# Shaping a minibinder for an ANR family regulator

The binder covers a helical face of an ANR family transcriptional regulator from Enterobacteriaceae, where aromatic and aliphatic side chains lie among charged ones.

Target sequence: MKMYIKNNRQQEAKACHYRQAGKRAVILEVRGFWMEAAEAWRRAACIAPRTDWQLFARKRAEHCHRRCRGRV

Starting minibinder, 82 residues: LSFRERRRAELAKVLSKLYEAVEKGDAKRAKKLIKELAKVAKKFGTPKSVVENARQFADAYLNEGNELGLDFLGVLIDEIVQ

Predicted complex (target, then binder):
Amino acid sequence: MKMYIKNNRQQEAKACHYRQAGKRAVILEVRGFWMEAAEAWRRAACIAPRTDWQLFARKRAEHCHRRCRGRV
Amino acid sequence: LSFRERRRAELAKVLSKLYEAVEKGDAKRAKKLIKELAKVAKKFGTPKSVVENARQFADAYLNEGNELGLDFLGVLIDEIVQ
């Protein structure tokens, strides 16, 4: 019982932190802050509670990083 | 209205319709609205990244089962319409 409650809260906390990091990253992308957006996506990937969410964030980080390099 | 205000209004209109279509699972309408979004973005010189982000977030939700696609689409819209 306790173990299931603890694991569920931990997973919910990770999902909340991932969502917040991703939302921030989208804001930074729209505003053109590509390096900051890449960092925000990398933070999201680090905390992602699911593999598909981690892969999504990693792809977004790389996309933002390429935009930074291509823009100088 | 200034160029930036006209751009925001046109983009907000299309993106709000897109959000509703994606939320309801209406993939046919979402695809049509992505094409409309691309036309509006070209008209106002809006970066192609906005259109690509909207497409990827919608696709994540509609076709990949990733519920966060809708959340990220919502954030995109909020940034554009503020």

All structures and binding effects here are computed rather than measured. Each mutant is compared with the current lead, initially the starting design. Target residues are always labelled as such; all others belong to the binder.

## Along helix 4

What do L68E and E79W do to the starting design?

Prediction: The calculation strongly disfavors this mutant. In the lead, L68 lies against target Y18, R19 and W53, while E79 touches target I27 and V30 and forms a salt bridge with target R31. The mutant cannot be placed reliably. A charge beside aromatic rings and the removal of an ion pair are both plausible costs.

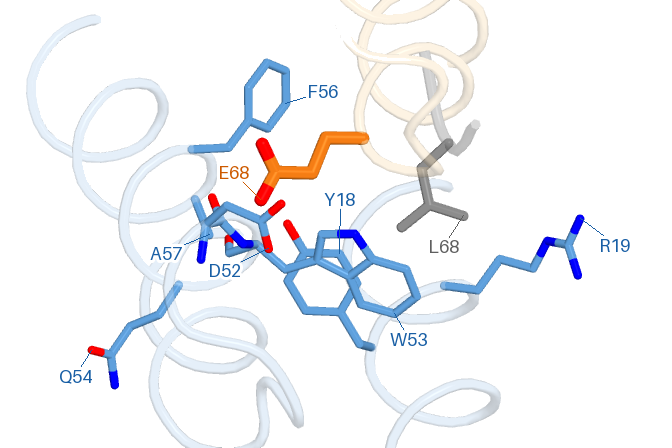
L68E overlaid on the lead's pose near target Y18, R19 and W53, with the old side chain gray, the new one orange and target residues blue. Each close-up shows one of several predicted models, with close polar atoms joined by dashes; the text follows the consensus of the predictions, so the two can differ.

How does D71H with L76A compare?

Prediction: It is much more likely to bind, by the model, and becomes the current lead. H71 packs against target R19, replacing a salt bridge, and position 76 still only grazes target V26 and V30. Elsewhere, F57 gains target R60, I80 gains target V30, L68 trades target R19 for target F56, and V75 leaves target I27. The helices may settle more comfortably, though neither substitution can be credited alone.

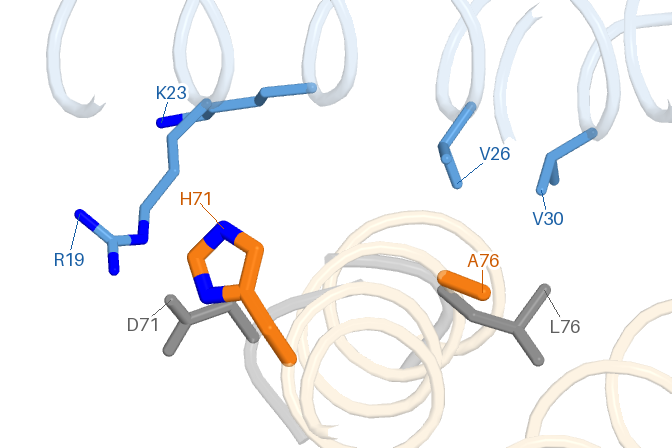
D71H and L76A with target R19, K23, V26 and V30.

What follows from L68P and E79Y?

Prediction: Binding becomes far less likely in the model. P68 keeps target Y18 and W53 but exchanges target F56 for target R19. Y79 retains only target I27, giving up the salt bridge, and Q56 loses its hydrogen bond to target R60. Proline, lacking a backbone amide hydrogen, may also unsettle helix 4.

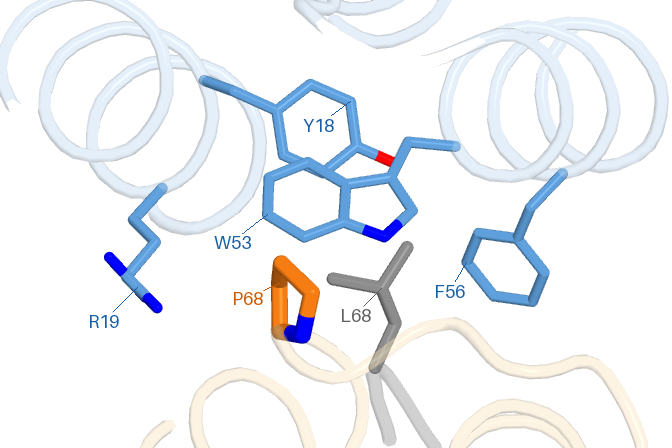
L68P beside target Y18, R19, W53 and F56.

## Around target R60

How does the lead respond to Q56L and E67L?

Prediction: The pair is heavily disfavored by the calculation. L56 cannot make glutamine's hydrogen bond to target R60, and L67 abandons a salt bridge with target R50. The hydrogen bond from N53 to target E29 also disappears, suggesting a loosened polar network.

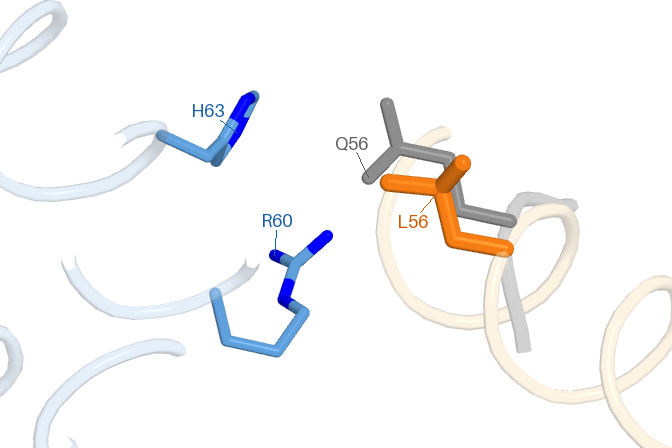
Q56L near target R60 and H63.

What if the substitutions are Q56N and I80Y?

Prediction: The model rates this mutant much less likely to bind. Asparagine keeps the amide but is one carbon shorter, apparently too short to hydrogen-bond with target R60. Y80 rests on target V30 as isoleucine does, and a new salt bridge between E52 and target R67 does not compensate.

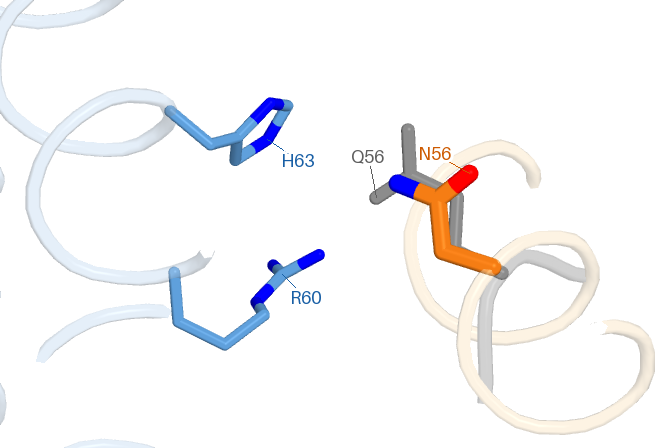
Q56N alongside target R60 and H63.

Where does Q56V with E64Y rank?

Prediction: It is strongly disfavored, and the calculation finds no dependable arrangement. Valine cannot supply the hydrogen bond to target R60, and its branching suits helices poorly. E64 only brushes target K59 in the lead, so the tyrosine's role is unclear.

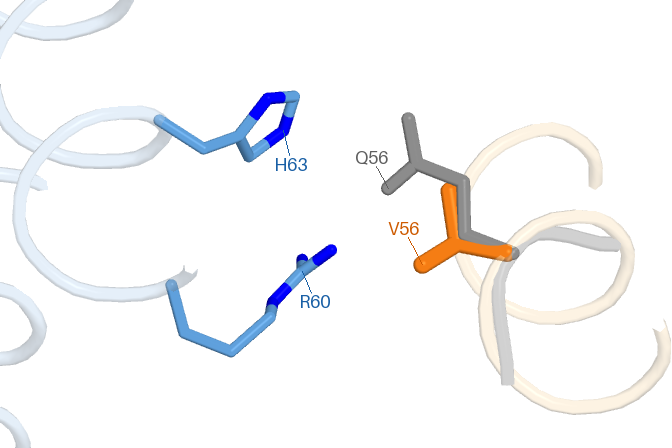
Q56V overlaid on the lead's pose by target R60 and H63.

## The central face and its rim

What is the effect of A76F and I80F?

Prediction: The calculation disfavors them. F76 now packs against target V26 and V30, which alanine scarcely reaches, but position 80 nearly loses target V30 and F57 leaves target V26. The ring at 76 may be displacing its neighbors.

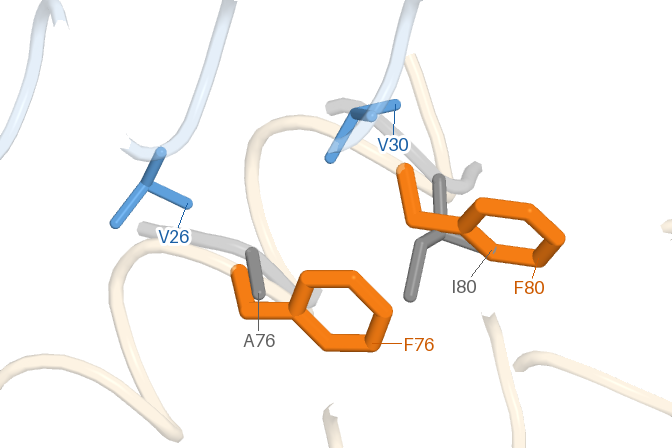
A76F and I80F with target V26 and V30.

How do L68Y and H71Q fare?

Prediction: This mutant is less likely to bind, by the model. Y68 adds target A15 and R19 but loses target F56. Q71 keeps target R19 and adds a hydrogen bond to target K23. Meanwhile, N53 and Q56 lose their hydrogen bonds to target E29 and R60, respectively, which may outweigh the local gains.

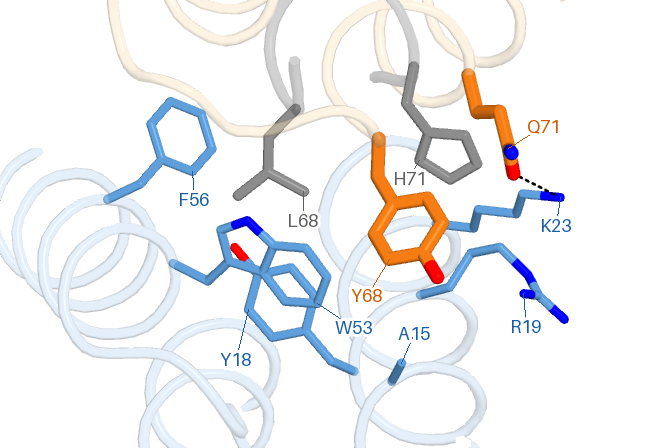
L68Y and H71Q among target A15, Y18, R19, K23, W53 and F56.

What happens with F72L and V75E?

Prediction: The calculation sharply disfavors the pair and yields no trustworthy complex. In the lead, F72 nestles among target Y18, G22, V26, W41 and F56, where the glycine leaves room for a ring. Leucine probably underfills that hollow. E75 puts a charge where valine meets target K23 and the nonpolar target V26.

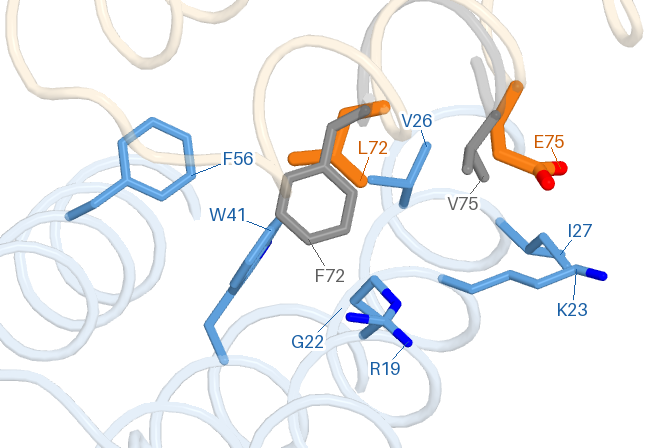
F72L and V75E near target G22, K23, V26, W41 and F56.

Does F57I with I80L change the picture?

Prediction: By the model, binding is much less likely. F57 spans target V26, F56 and R60, whereas I57 meets target E29 and V30. L80 has no lasting hold on target V30. N53 swaps its hydrogen bond with target E29 for one with the backbone of target V30, and Q56 loses its own to target R60. The ring may help keep helix 3 aligned.

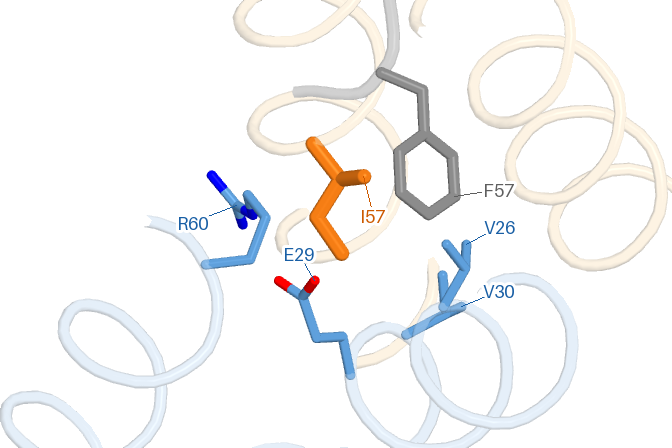
F57I near target V26, E29, V30 and R60, with the lead overlaid on the mutant's pose.

What comes of V75F and I80W?

Prediction: They are strongly disfavored by the calculation. In the lead, V75 fits against target K23 and V26, and I80 against target V30. Large rings may crowd these sites, but without a reliable placement the contacts cannot confirm it.

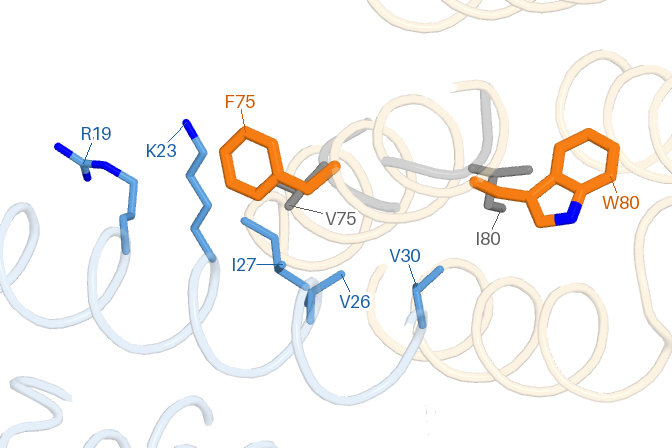
V75F and I80W beside target K23, V26, I27 and V30.

## Across helices 3 and 4

How does the model treat S49F with N53Y?

Prediction: It finds the mutant less likely to bind. F49 keeps serine's contact with target W34 and adds target V30 and R67. Y53 still hydrogen-bonds to target E29 and packs on target E29 and V30, but lacks asparagine's bond to target R60. Extra packing may not repay that loss.

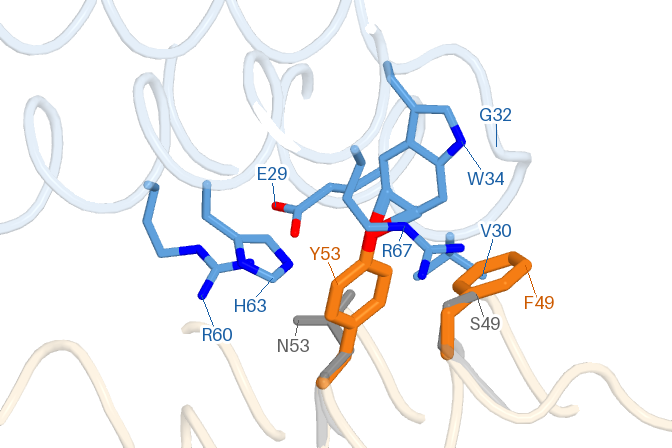
S49F and N53Y with target E29, V30, W34, R60 and R67.

What about two aspartates, F57D and E79D?

Prediction: The calculation disfavors this mutant, which docks differently. D57 leaves the ring's site and pairs with target K23. D79 leaves target I27, V30 and R31 for target A15 and C16 and a salt bridge with target R19. These ion pairs apparently do not replace the original fit.

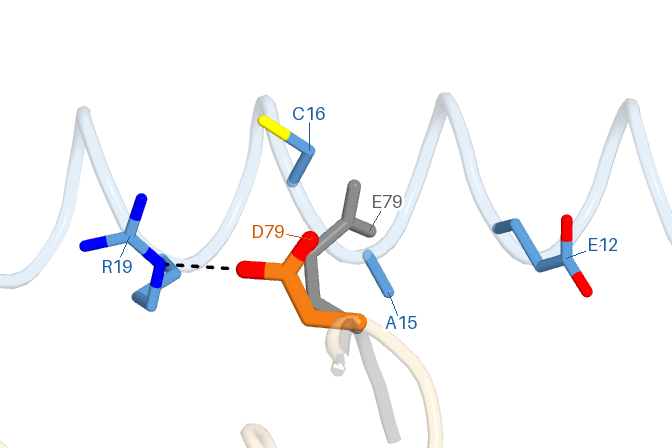
E79D near target E12, A15, C16 and R19, with the lead overlaid on the mutant's pose.

How do A60I and E67M compare with the lead?

Prediction: The calculation favors them, and both join H71 and A76 in the current lead. Alanine hardly reaches target F56, whereas I60 packs against it. M67 gives up the salt bridge with target R50 and finds no stable partner. Better cover of the aromatic ring is the likelier explanation, although the substitutions are not tested separately.

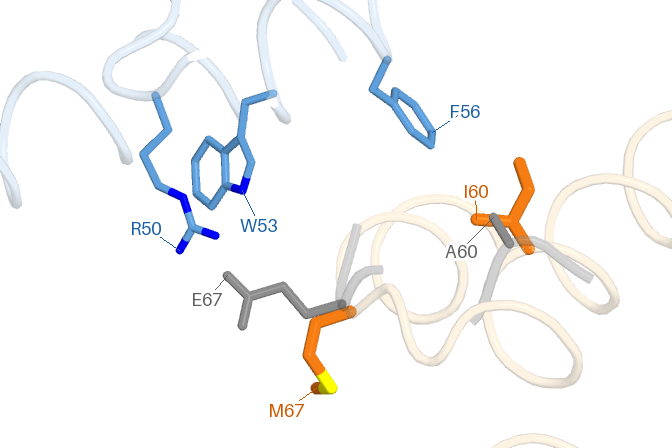
A60I and E67M with target R50, W53 and F56.

## The target's aromatic cluster

What do F72V and I80W do to this lead?

Prediction: They make binding far less likely in the model, with no convincing placement. Valine is probably too small to span target Y18, W41 and F56 as F72 does. Tryptophan also adds bulk where I80 meets target V30.

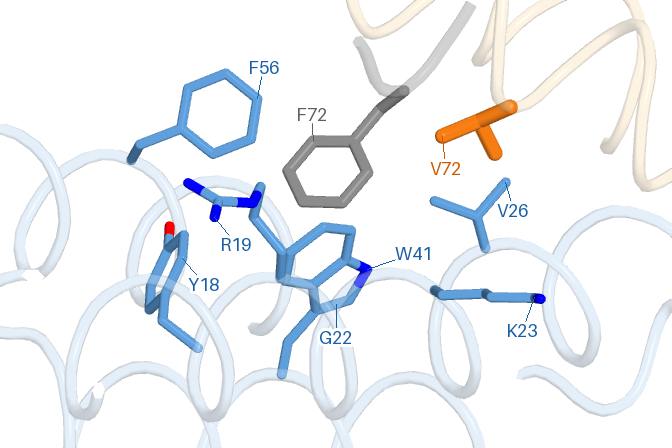
F72V overlaid on the lead's pose among target Y18, G22, V26, W41 and F56.

What is the outcome of S49Q with F72I?

Prediction: The calculation strongly disfavors the mutant and leaves its position uncertain. S49 only skims target W34 and R67 in this lead, so losing the ring over target G22 is the more plausible cause.

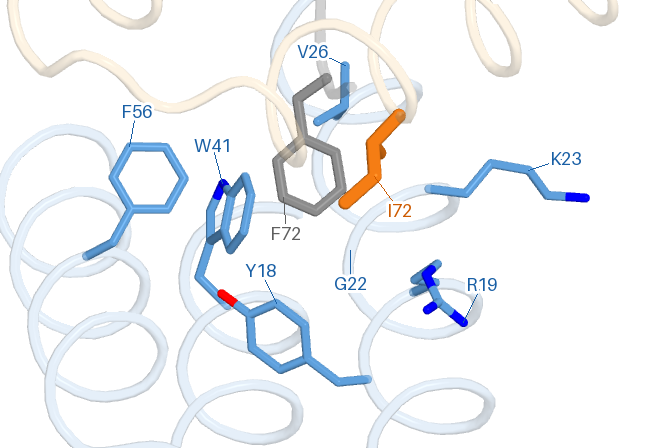
F72I near target Y18, G22, V26, W41 and F56.

How do two isoleucines, L68I and V75I, perform?

Prediction: The mutant is much less likely to bind, by the model. I75 keeps valine's partners, target K23 and V26. I68 keeps target Y18 and W53 but trades target F56 for target R19. Side-chain shape may matter here, though such modest changes do not fully explain so large an effect.

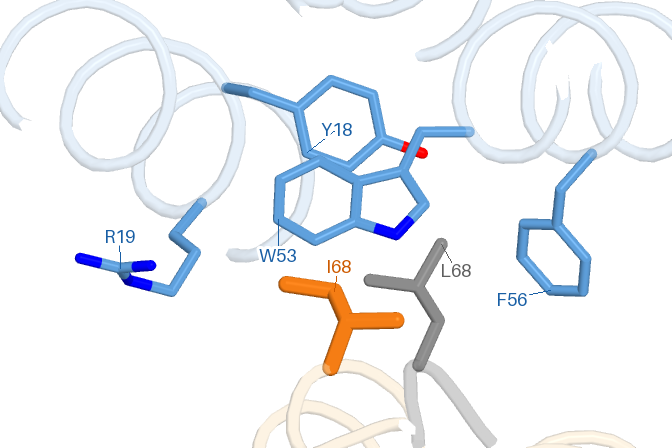
L68I beside target Y18, R19, W53 and F56.

What results from S49I and L68W?

Prediction: The pair is disfavored by the calculation. I49 packs on target W34 and R67, which serine only grazes. W68 keeps all of leucine's partners and adds target R19, but F72 loses target Y18. The larger ring may intrude on its neighbor's fit.

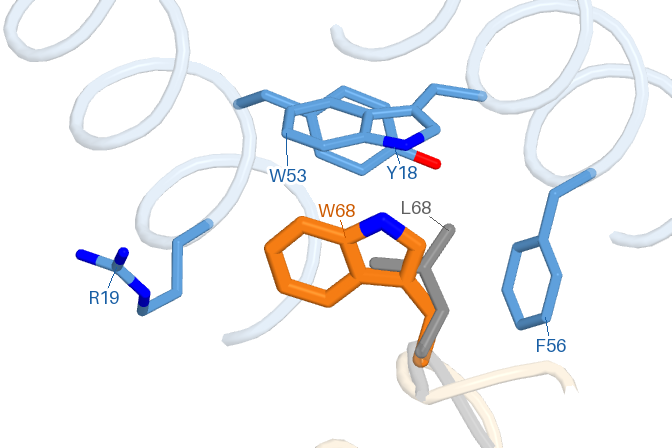
L68W among target Y18, R19, W53 and F56.

Where does F57V with F72I stand?

Prediction: The model makes it far less likely to bind, and the binder shifts. V57 exchanges the ring's partners for target E29. I72 touches target G22, K23 and V26 but loses target Y18, W41 and F56. I60 and L68 also leave target F56, and Q56 loses its bond to target R60, suggesting that the phenylalanines help position the surrounding interface.

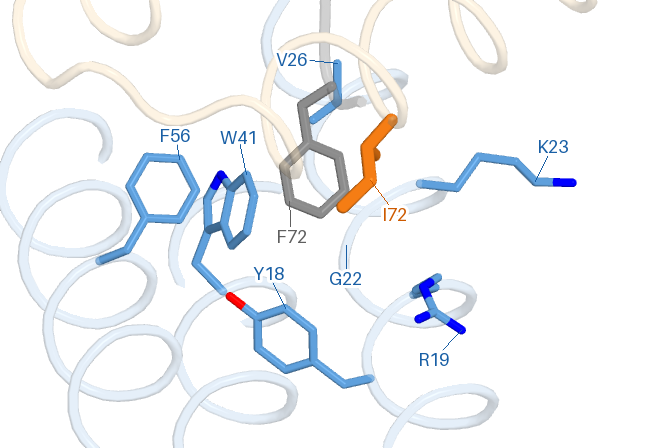
F72I with target Y18, G22, K23, V26, W41 and F56.

## The whole interface

The best design carries A60I, E67M, D71H and L76A, and the calculation strongly favors it over the start, with a confidently predicted interface.

Final sequence: LSFRERRRAELAKVLSKLYEAVEKGDAKRAKKLIKELAKVAKKFGTPKSVVENARQFADIYLNEGNMLGLHFLGVAIDEIVQ

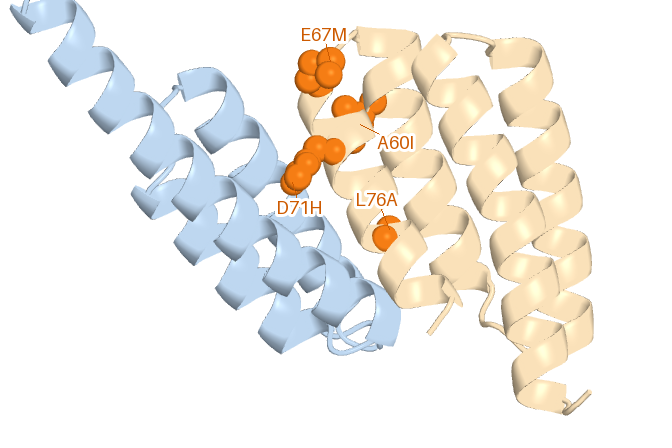
The final complex, with the target pale blue, the binder pale orange and side chains that differ from the start as orange spheres.

The predictions favor a closely fitted nonpolar center: phenylalanine at 72 over target G22, phenylalanine at 57 across target V26 and F56, and leucine at 68 and isoleucine at 60 against target F56. Valine at 75 and isoleucine at 80 extend the packing toward target K23 and V30, while histidine at 71 is favored together with a small residue at 76.

Around this center, the model prefers polar side chains of suitable reach: N53 for target E29, Q56 for target R60 and H63, and E79 for target R31. The salt bridge from position 67 appears dispensable.

Because substitutions come in pairs, these single-position preferences are inferences. The predictions argue against replacing either central ring with a smaller side chain, shortening Q56 or making it nonpolar, putting acidic residues at 57, 68 or 75, reshaping L68, and adding aromatic bulk at 49, 53, 75, 76, 79 or 80.